User: The target is a SnoaL-like domain-containing protein from an unclassified Phenylobacterium.

Target sequence: MSTATLQVPSAQAAMKAAFDRYHVGWETRDAARIASLHSIDSVFLLHDGSPAVVGRENIRRHVEGLFETYPGLAFEPAHRTLFGDGRWVFDYTMVLGSADKKARVKMVDVVDVNAAGEVTRKEVFLDPAEAQAALAGAGLA

Starting nanobody, numbered sequentially along the chain: QVQLVESGGGLVQAGGSLRLSCAASGFIFSINYMAWYRQAPGKEREWVAAINLKTGSTKYADSVKGRFTISRDNAKNTVYLQMNSLKPEDTAVYYCYVWQFLGYWGQGTQVTVSA

Predicted structure:
């Protein structure tokens, strides 16, 4: 039943490479680059009750809106990223606001990646009450 | 607390025009970005147009460029979508969307374009 020994070293390394490549666009605020690394029918889902955003072009426009709304958006990784076969789990803090008043929102992404290295599904989990309180404390909500 | 109300939908013949409105209320802080999406029967929601409310900068989907114009009226806290040269493929429920951190959608307004 186990065939893992012939495949395992490449899968985790490939997933880390896909993760690193994907996050360049987030660091450089390049929505087109981010979207280009999603599959054509990719799904983005924020777990706050919002409907999913489906499709590469719709995701590009969604991410553009995020960057337009929050020009100071930054990320602080928790250094607990898990790289699996076809999936990563990324624990981080999203930072919003100015140097004097920052909101920090804890998040976890569960991200599915196909054999071509494209994101096919990205689910973002957070505690909505905690997020709202952080935003309010920073004057952003 | 945030409320988005779309209006202005209806039935129109191909080649006609409609003007959609999205009135926003319940905002404690300035909205910087608003967008229109649409969803045709059996299809996923697709982005149509967006406006940066601070700069006035606009962007459009290729399928609507030159026919649709997004604009704002700051005094009424309202964003508009002027839709000209309408085609049957523009038939959809049109939704406005406000980027807050968590995002917010209106309930939608139906646009039906007959041949």
């Amino acid at each position: 039943m186990s065939t893992a020994t012939l495949q395992v070293p490449s899968a985790q390394a490939a997933m880390k490479a896909a993760f690193d490549r994907y996050h360049v666009g987030w660091e450089t605020r390049d929505a087109a680059r981010i979207a280009s690394l999603h599959s054509i029918d990719s799904v983005f889902l924020l777990h706050d009750g919002s409907p999913a955003v489906v499709g590469r072009e719709n995701i590009r426009r969604h991410v553009e809106g995020l960057f337009e709304t929050y020009p100071g958006l930054a990320f602080e990784p928790a250094h607990r990223t898990l790289f699996g076969d076809g999936r990563w789990v990324f624990d981080y803090t999203m930072v919003l606001g100015s140097a004097d008043k920052k909101a920090r929102v804890k998040m976890v992404d569960v991200v599915d990646v196909n054999a071509a290295g494209e994101v096919t599904r990205k689910e973002v989990f957070l505690d909505p009450a905690e997020a709202q309180a952080a935003l309010a404390g920073a004057g952003l909500a | 607390q945030v409320q988005l109300v779309e209006s202005g939908g209806g039935l129109v013949q191909a080649g006609g025009s409609l003007r959609l409105s999205c009135a926003a209320s319940g905002f404690i802080f300035s909205i910087n970005y608003m967008a229109w999406y649409r969803q045709a029967p059996g299809k996923e929601r697709e982005w149509v147009a967006a406006i940066n409310l601070k700069t006035g900068s606009t962007k459009y989907a290729d399928s609507v460029k030159g026919r649709f114009t997004i604009s704002r009226d700051n005094a009424k806290n309202t964003v508009y979508l002027q839709m000209n040269s309408l085609k049957p493929e523009d038939t959809a429920v049109y939704y406005c969307y406000v980027w807050q951190f968590l995002g917010y959608w209106g309930q939608g307004t139906q646009v039906t374009v007959s041949a």

Expert: All structures and binding outcomes here are computed predictions, not measurements.

User: The first round is G103->S in the binder's CDR3, where the glycine just grazes the target's S50. Would it tighten or loosen the grip?

Expert: Loosen it, by prediction. The variant has no reliable pose, so its contacts are unknown. Glycine may allow a backbone shape or close approach that serine hinders. The starting design remains the reference, the best so far.

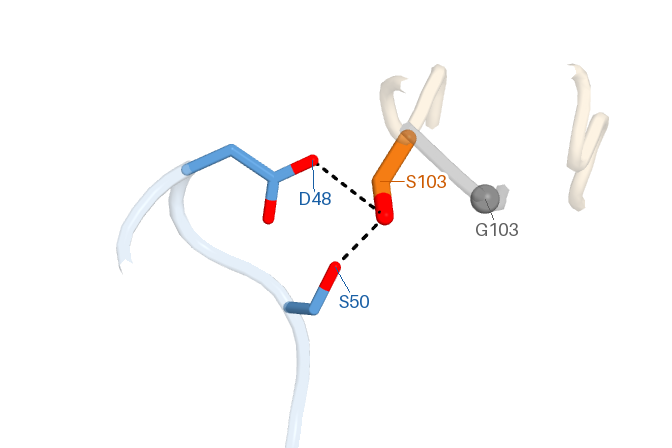
G103->S near the target's D48 and S50, with the old side chain gray, the new one orange and target residues blue. The close-ups each come from a single predicted structure, whose polar contacts are dashed; the text follows the consensus of the predictions, so the two can differ.

User: N52 in CDR2 hydrogen-bonds to the target's E68. What's the effect of N52->S on binding?

Expert: Negative, as modelled, with no dependable placement on the target. Serine can donate a hydrogen bond too, but may be too short to reach E68.

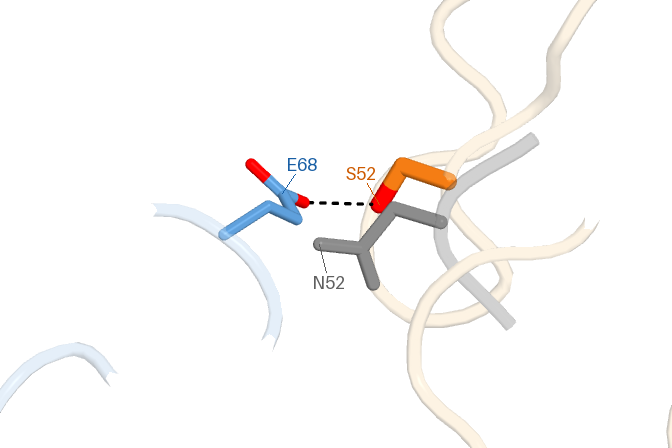
N52->S beside the target's E68.

User: Next come Y33->V and L53->M together. Y33 in CDR1 rests on the target's G65 and E68, while L53 in CDR2 makes no lasting contact. Is this variant an improvement?

Expert: No, a predicted regression, and its pose is uncertain. Losing the ring that lies against the target's helix is a plausible cause, but this round cannot separate the swaps.

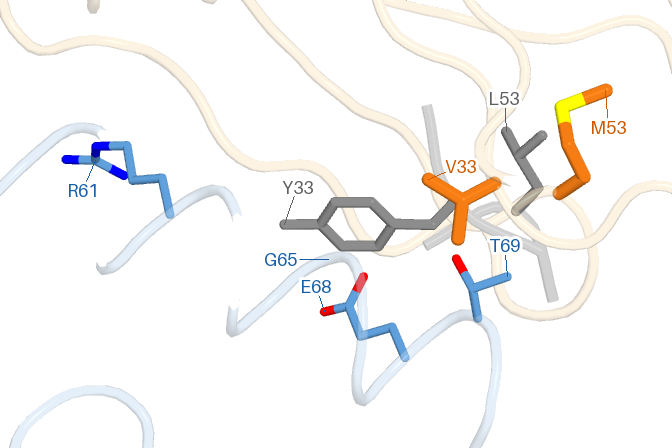
Y33->V and L53->M, with the target's R61, G65, E68 and T69.

User: Would you expect Y33->V alone, changing only that contact with G65 and E68, to loosen the hold?

Expert: Yes, it is predicted to loosen, again without a trustworthy pose. So the valine is enough to do harm here. A glycine leaves a shallow spot on a helix, and valine may be too small to cover it in this design.

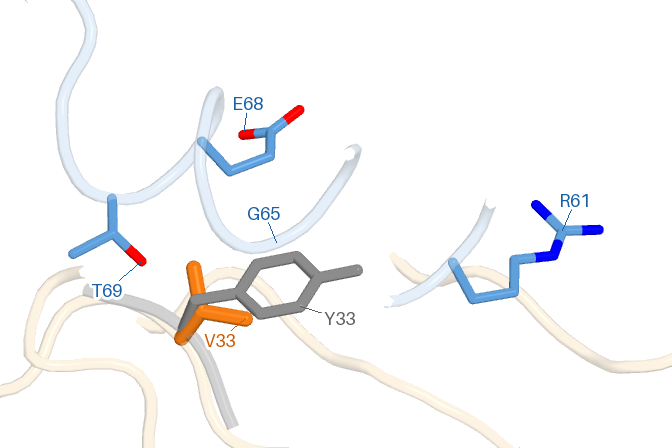
Y33->V laid onto the reference's pose, near the target's G65 and E68.

User: Would Y33->K, putting a positive charge where the ring meets G65 and E68, tighten or loosen the grip?

Expert: Loosen it, the model says, and no clear pose emerges. Lysine could in principle pair with E68, but a flexible chain is probably a poor substitute for a flat packing surface.

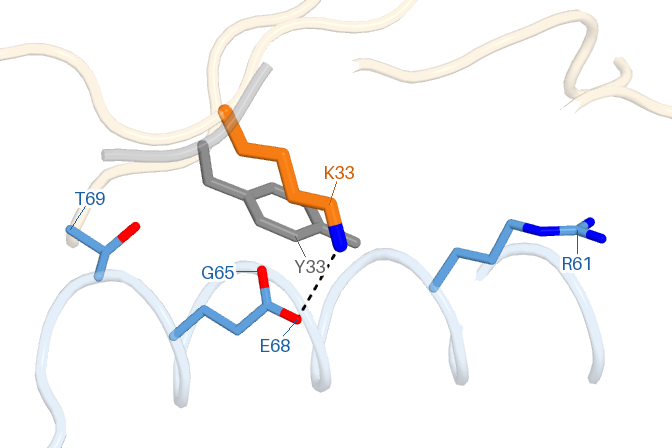
Y33->K with the target's R61, G65, E68 and T69.

User: Y33->H offers a different ring to the same two target residues. Its effect?

Expert: Negative, by prediction, with the placement unresolved. Histidine is smaller and more polar than tyrosine, so having a ring is apparently not enough.

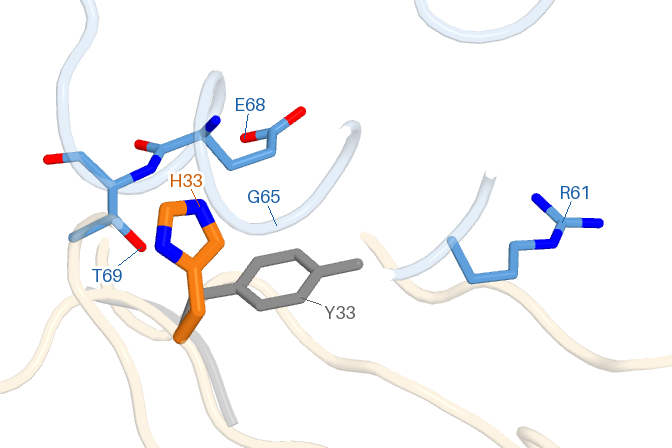
Y33->H overlaid on the reference's pose, by the target's G65 and E68.

User: Now F101->H with L102->R in CDR3. F101 sits among the target's Y70, M94, L96, V105, M107, L126 and L135, and its backbone hydrogen-bonds to Y70. L102 touches the target's D48. Does this improve binding?

Expert: No, it is a computed regression with no credible pose. Both swaps make a greasy loop tip polar, and burying histidine in a hydrophobic pocket is likely costly. Arginine might suit D48, but its own effect cannot be separated out.

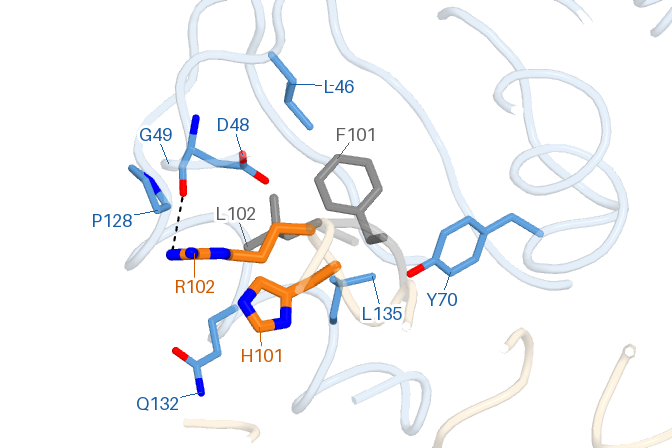
F101->H and L102->R, with target residues including D48, Y70, P128 and L135.

User: K54 in CDR2 has no persistent contact with the target. Would you expect K54->E to loosen the hold?

Expert: No, it is predicted to tighten it. E54 makes no lasting contact either, and the binder's F29 loses its packing on the target's A141, so the contacts don't explain the gain. The charge reversal may act indirectly, perhaps on the loop's shape. This variant becomes the reference.

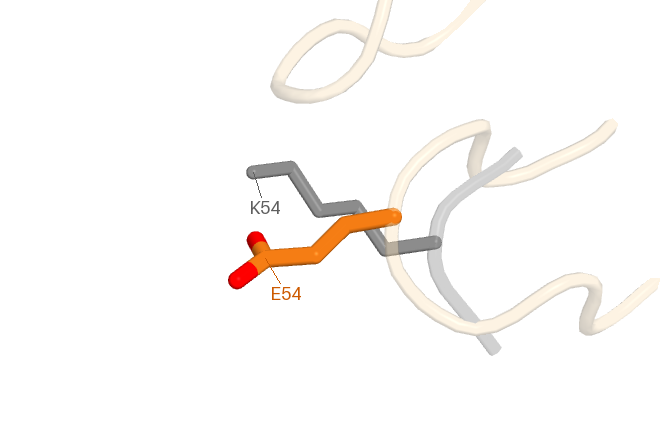
K54->E, with no target residue close enough to draw.

User: With E54 in place, Y33 still lies on the target's G65 and E68. Would Y33->V tighten or loosen the grip now?

Expert: Loosen it, and by a wide predicted margin. No reliable pose is found. The change in CDR2 evidently does not make up for the lost tyrosine packing.

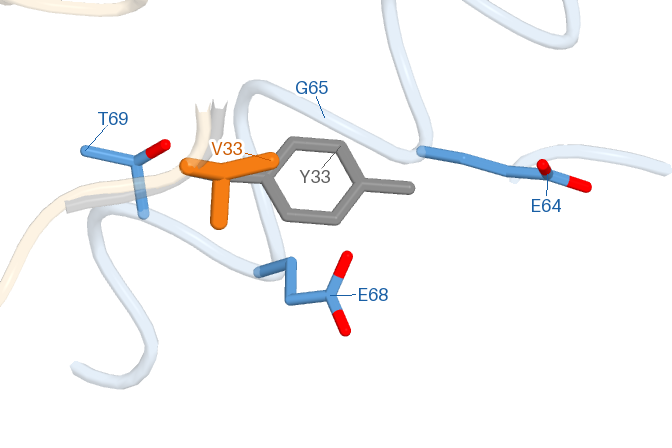
Y33->V near the target's E64, G65, E68 and T69.

User: What about Y33->R at that same G65 and E68 contact?

Expert: Negative, strongly so in the prediction, and the pose is uncertain. Arginine has a flat end and a charge that complements the target's E64 and E68, yet it seems unable to reproduce the tyrosine's fit.

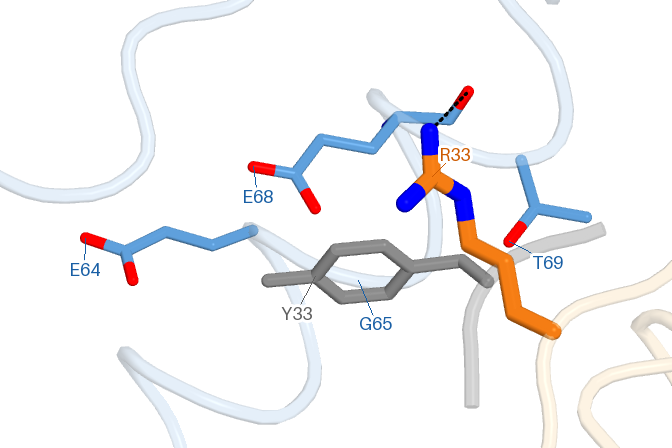
Y33->R with the target's E64, G65, E68 and T69.

User: Is Y33->K, again replacing the ring over G65 and E68, an improvement on this reference?

Expert: No, a large predicted regression, without a dependable pose. Together with arginine, it suggests that shape matters more here than attraction to the nearby glutamates.

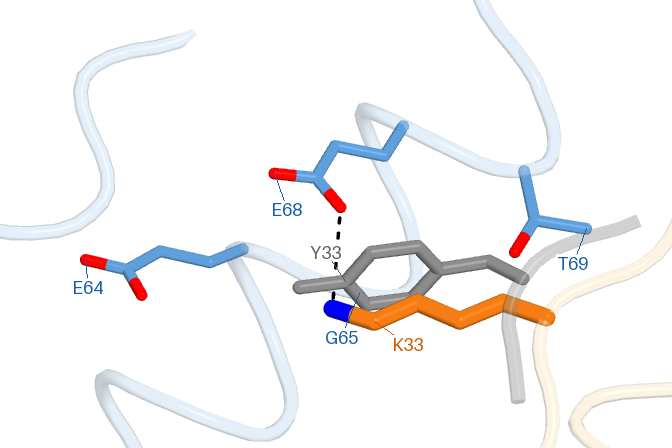
Y33->K beside the target's E64, G65, E68 and T69.

User: Would you expect N52->R, replacing the binder's hydrogen bond to the target's E68, to loosen the hold?

Expert: Yes, the modelled hold loosens greatly, and the placement is unclear. A salt bridge looks possible on paper, but arginine may be too long for a space that asparagine fits.

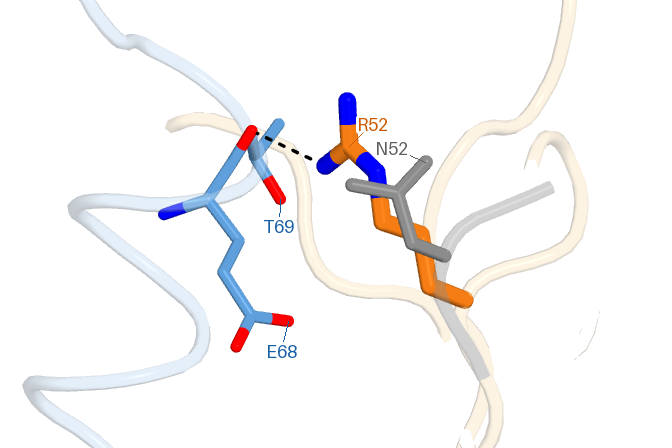
N52->R near the target's E68 and T69.

User: N52->D keeps the size of that E68 partner and changes its charge. Tighter or looser?

Expert: Much looser, by prediction, with no convincing pose. Aspartate lacks the amide's hydrogen-bond donor and would put a negative charge next to E68, which probably repels it.

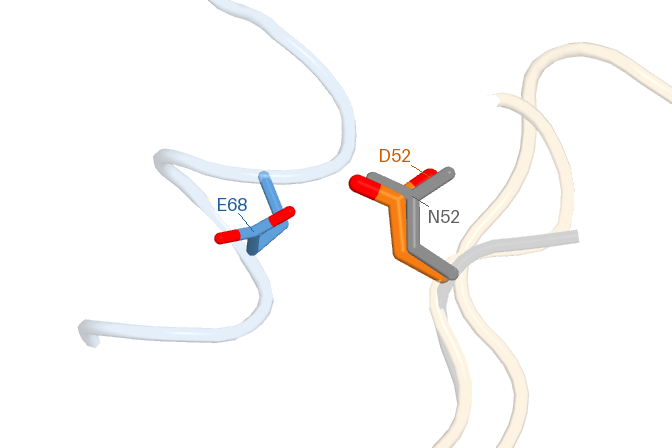
N52->D laid onto the reference's pose, beside the target's E68.

User: And N52->S on this reference, where asparagine still bonds to E68? In a word?

Expert: Negative, as computed, though less severely than arginine or aspartate. The pose is again unresolved. Serine avoids their bulk or charge but probably lacks the reach, so N52 stays.

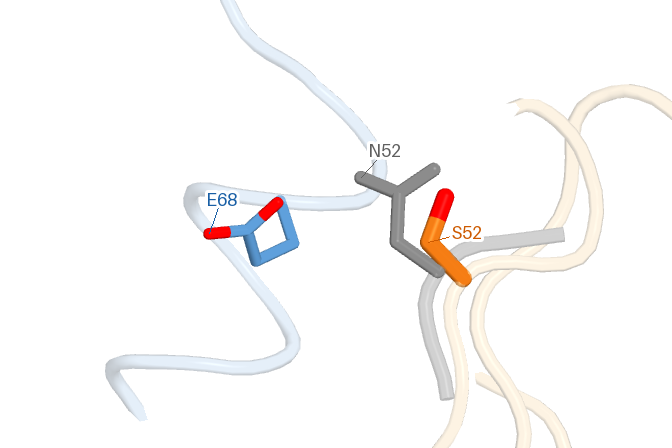
N52->S with the target's E68.

User: Next is F101->L. The binder's phenylalanine has its backbone bond to Y70 and packs against the target's Y70, M94, L96, V105, M107, L126, A131 and L135. Is this an improvement?

Expert: Yes, a predicted improvement. L101 keeps the backbone bond and packs on Y70, L96 and V105, while the binder's G103 gains a backbone hydrogen bond to the target's D48. Leucine touches less of the pocket but stays hydrophobic, and its smaller size may let the loop settle better. The swap joins E54 in the reference.

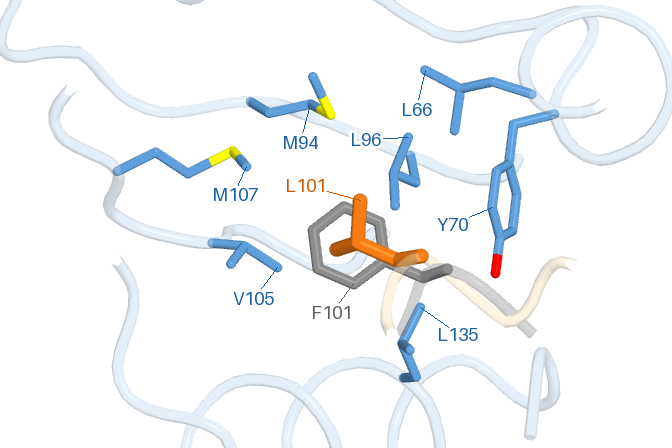
F101->L among the target's L66, Y70, M94, L96, V105, M107 and L135.

User: N32 in CDR1 only brushes the target's T69. Would you expect N32->K to loosen the hold?

Expert: No, the predicted hold tightens. K32 packs against T69, probably helped by its longer hydrocarbon stem. CDR3 contacts shift too: Q100 gains a hydrogen bond to the target's Y70, L101 trades packing on Y70 for L126, and Y104 loses a hydrogen bond to the target's Q132. The gain may therefore be partly indirect. K32 is carried forward.

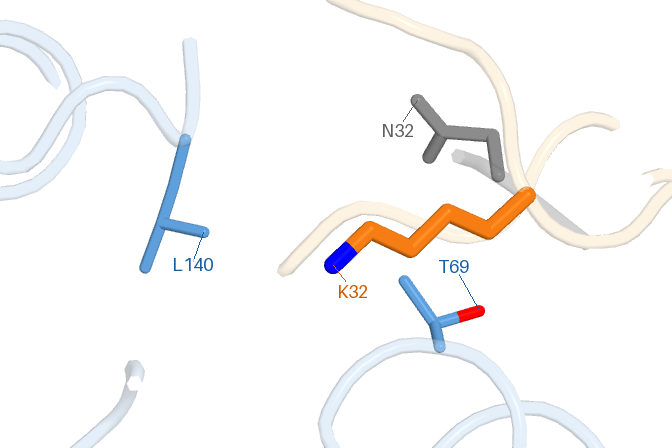
N32->K with the target's T69 and L140.

User: Now Y33->V with W99->P. Y33 lies on the target's G65 and E68. W99 in CDR3 packs on the target's H62, G65, L66 and T69, and hydrogen-bonds to the H62 backbone. Would the pair tighten or loosen the grip?

Expert: Tighten it, according to the prediction. V33 packs on E68, while P99 sits against G65 and makes a backbone hydrogen bond to T69. The binder's L101 regains packing on Y70, but the hydrogen bonds from N52 to E68 and from Q100 to Y70 disappear.

Shrinking both aromatics may let the binder sit differently on the helix, with proline stiffening CDR3. Neither swap can take the credit: proline is never tried alone, and valine's earlier losses come on references that also lack L101 and K32. Both swaps are kept.

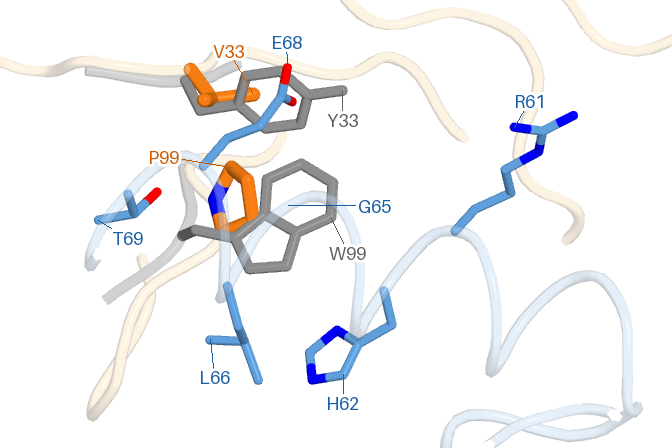
W99->P and Y33->V, with the target's R61, H62, G65, L66, E68 and T69.

User: Which design is best overall, and what does this target want?

Expert: The best combines N32->K, Y33->V, K54->E, W99->P and F101->L. It is predicted to bind far better than the start, with a confidently modelled interface.

Final sequence: QVQLVESGGGLVQAGGSLRLSCAASGFIFSIKVMAWYRQAPGKEREWVAAINLETGSTKYADSVKGRFTISRDNAKNTVYLQMNSLKPEDTAVYYCYVPQLLGYWGQGTQVTVSA

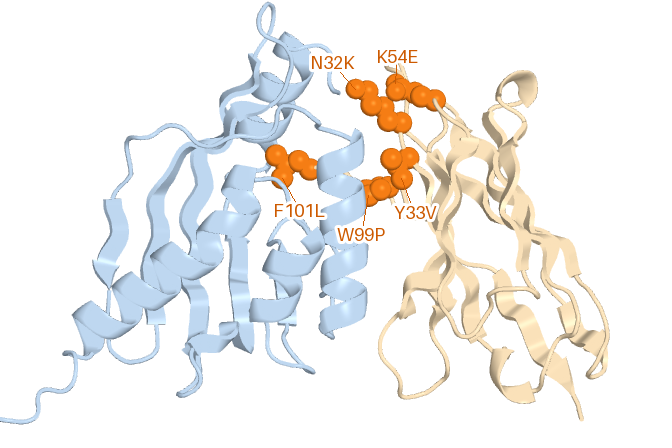
The final complex, with the target pale blue, the binder pale orange and the side chains that differ from the start as orange spheres.

The predictions favor a hydrophobic CDR3 tip. Leucine does better than phenylalanine at binder position 101, and in the final design it lies among the target's Y70, L96, V105, M107, L126 and L135, with a backbone bond to Y70. Beside it, the binder's Q100 packs on Y70, and L102 covers the target's D48, P128, A131, Q132 and L135.

Along the target's helix, they favor close packing: K32 on T69, V33 on E68 and P99 on G65. Glutamate is preferred to lysine at binder position 54, although it makes no steady contact.

Other contacts persist from the start, though no swap tests them. The binder's K59 forms a salt bridge with E64, its R45 and W47 backbones bond to N58, and its F29, Y97 and W105 pack on L140, H62 and P51 respectively.

The predictions disfavor making positions 101 and 102 polar together, putting serine at 103, or replacing N52 with serine, arginine or aspartate, even though its bond to E68 is absent in the end. They also disfavor adding positive charge at 33 or 52 simply because the target's glutamates are near. With W99 present, tyrosine beats every replacement tried at 33. Valine is favored there only in the design that also carries P99, so those positions are best chosen together.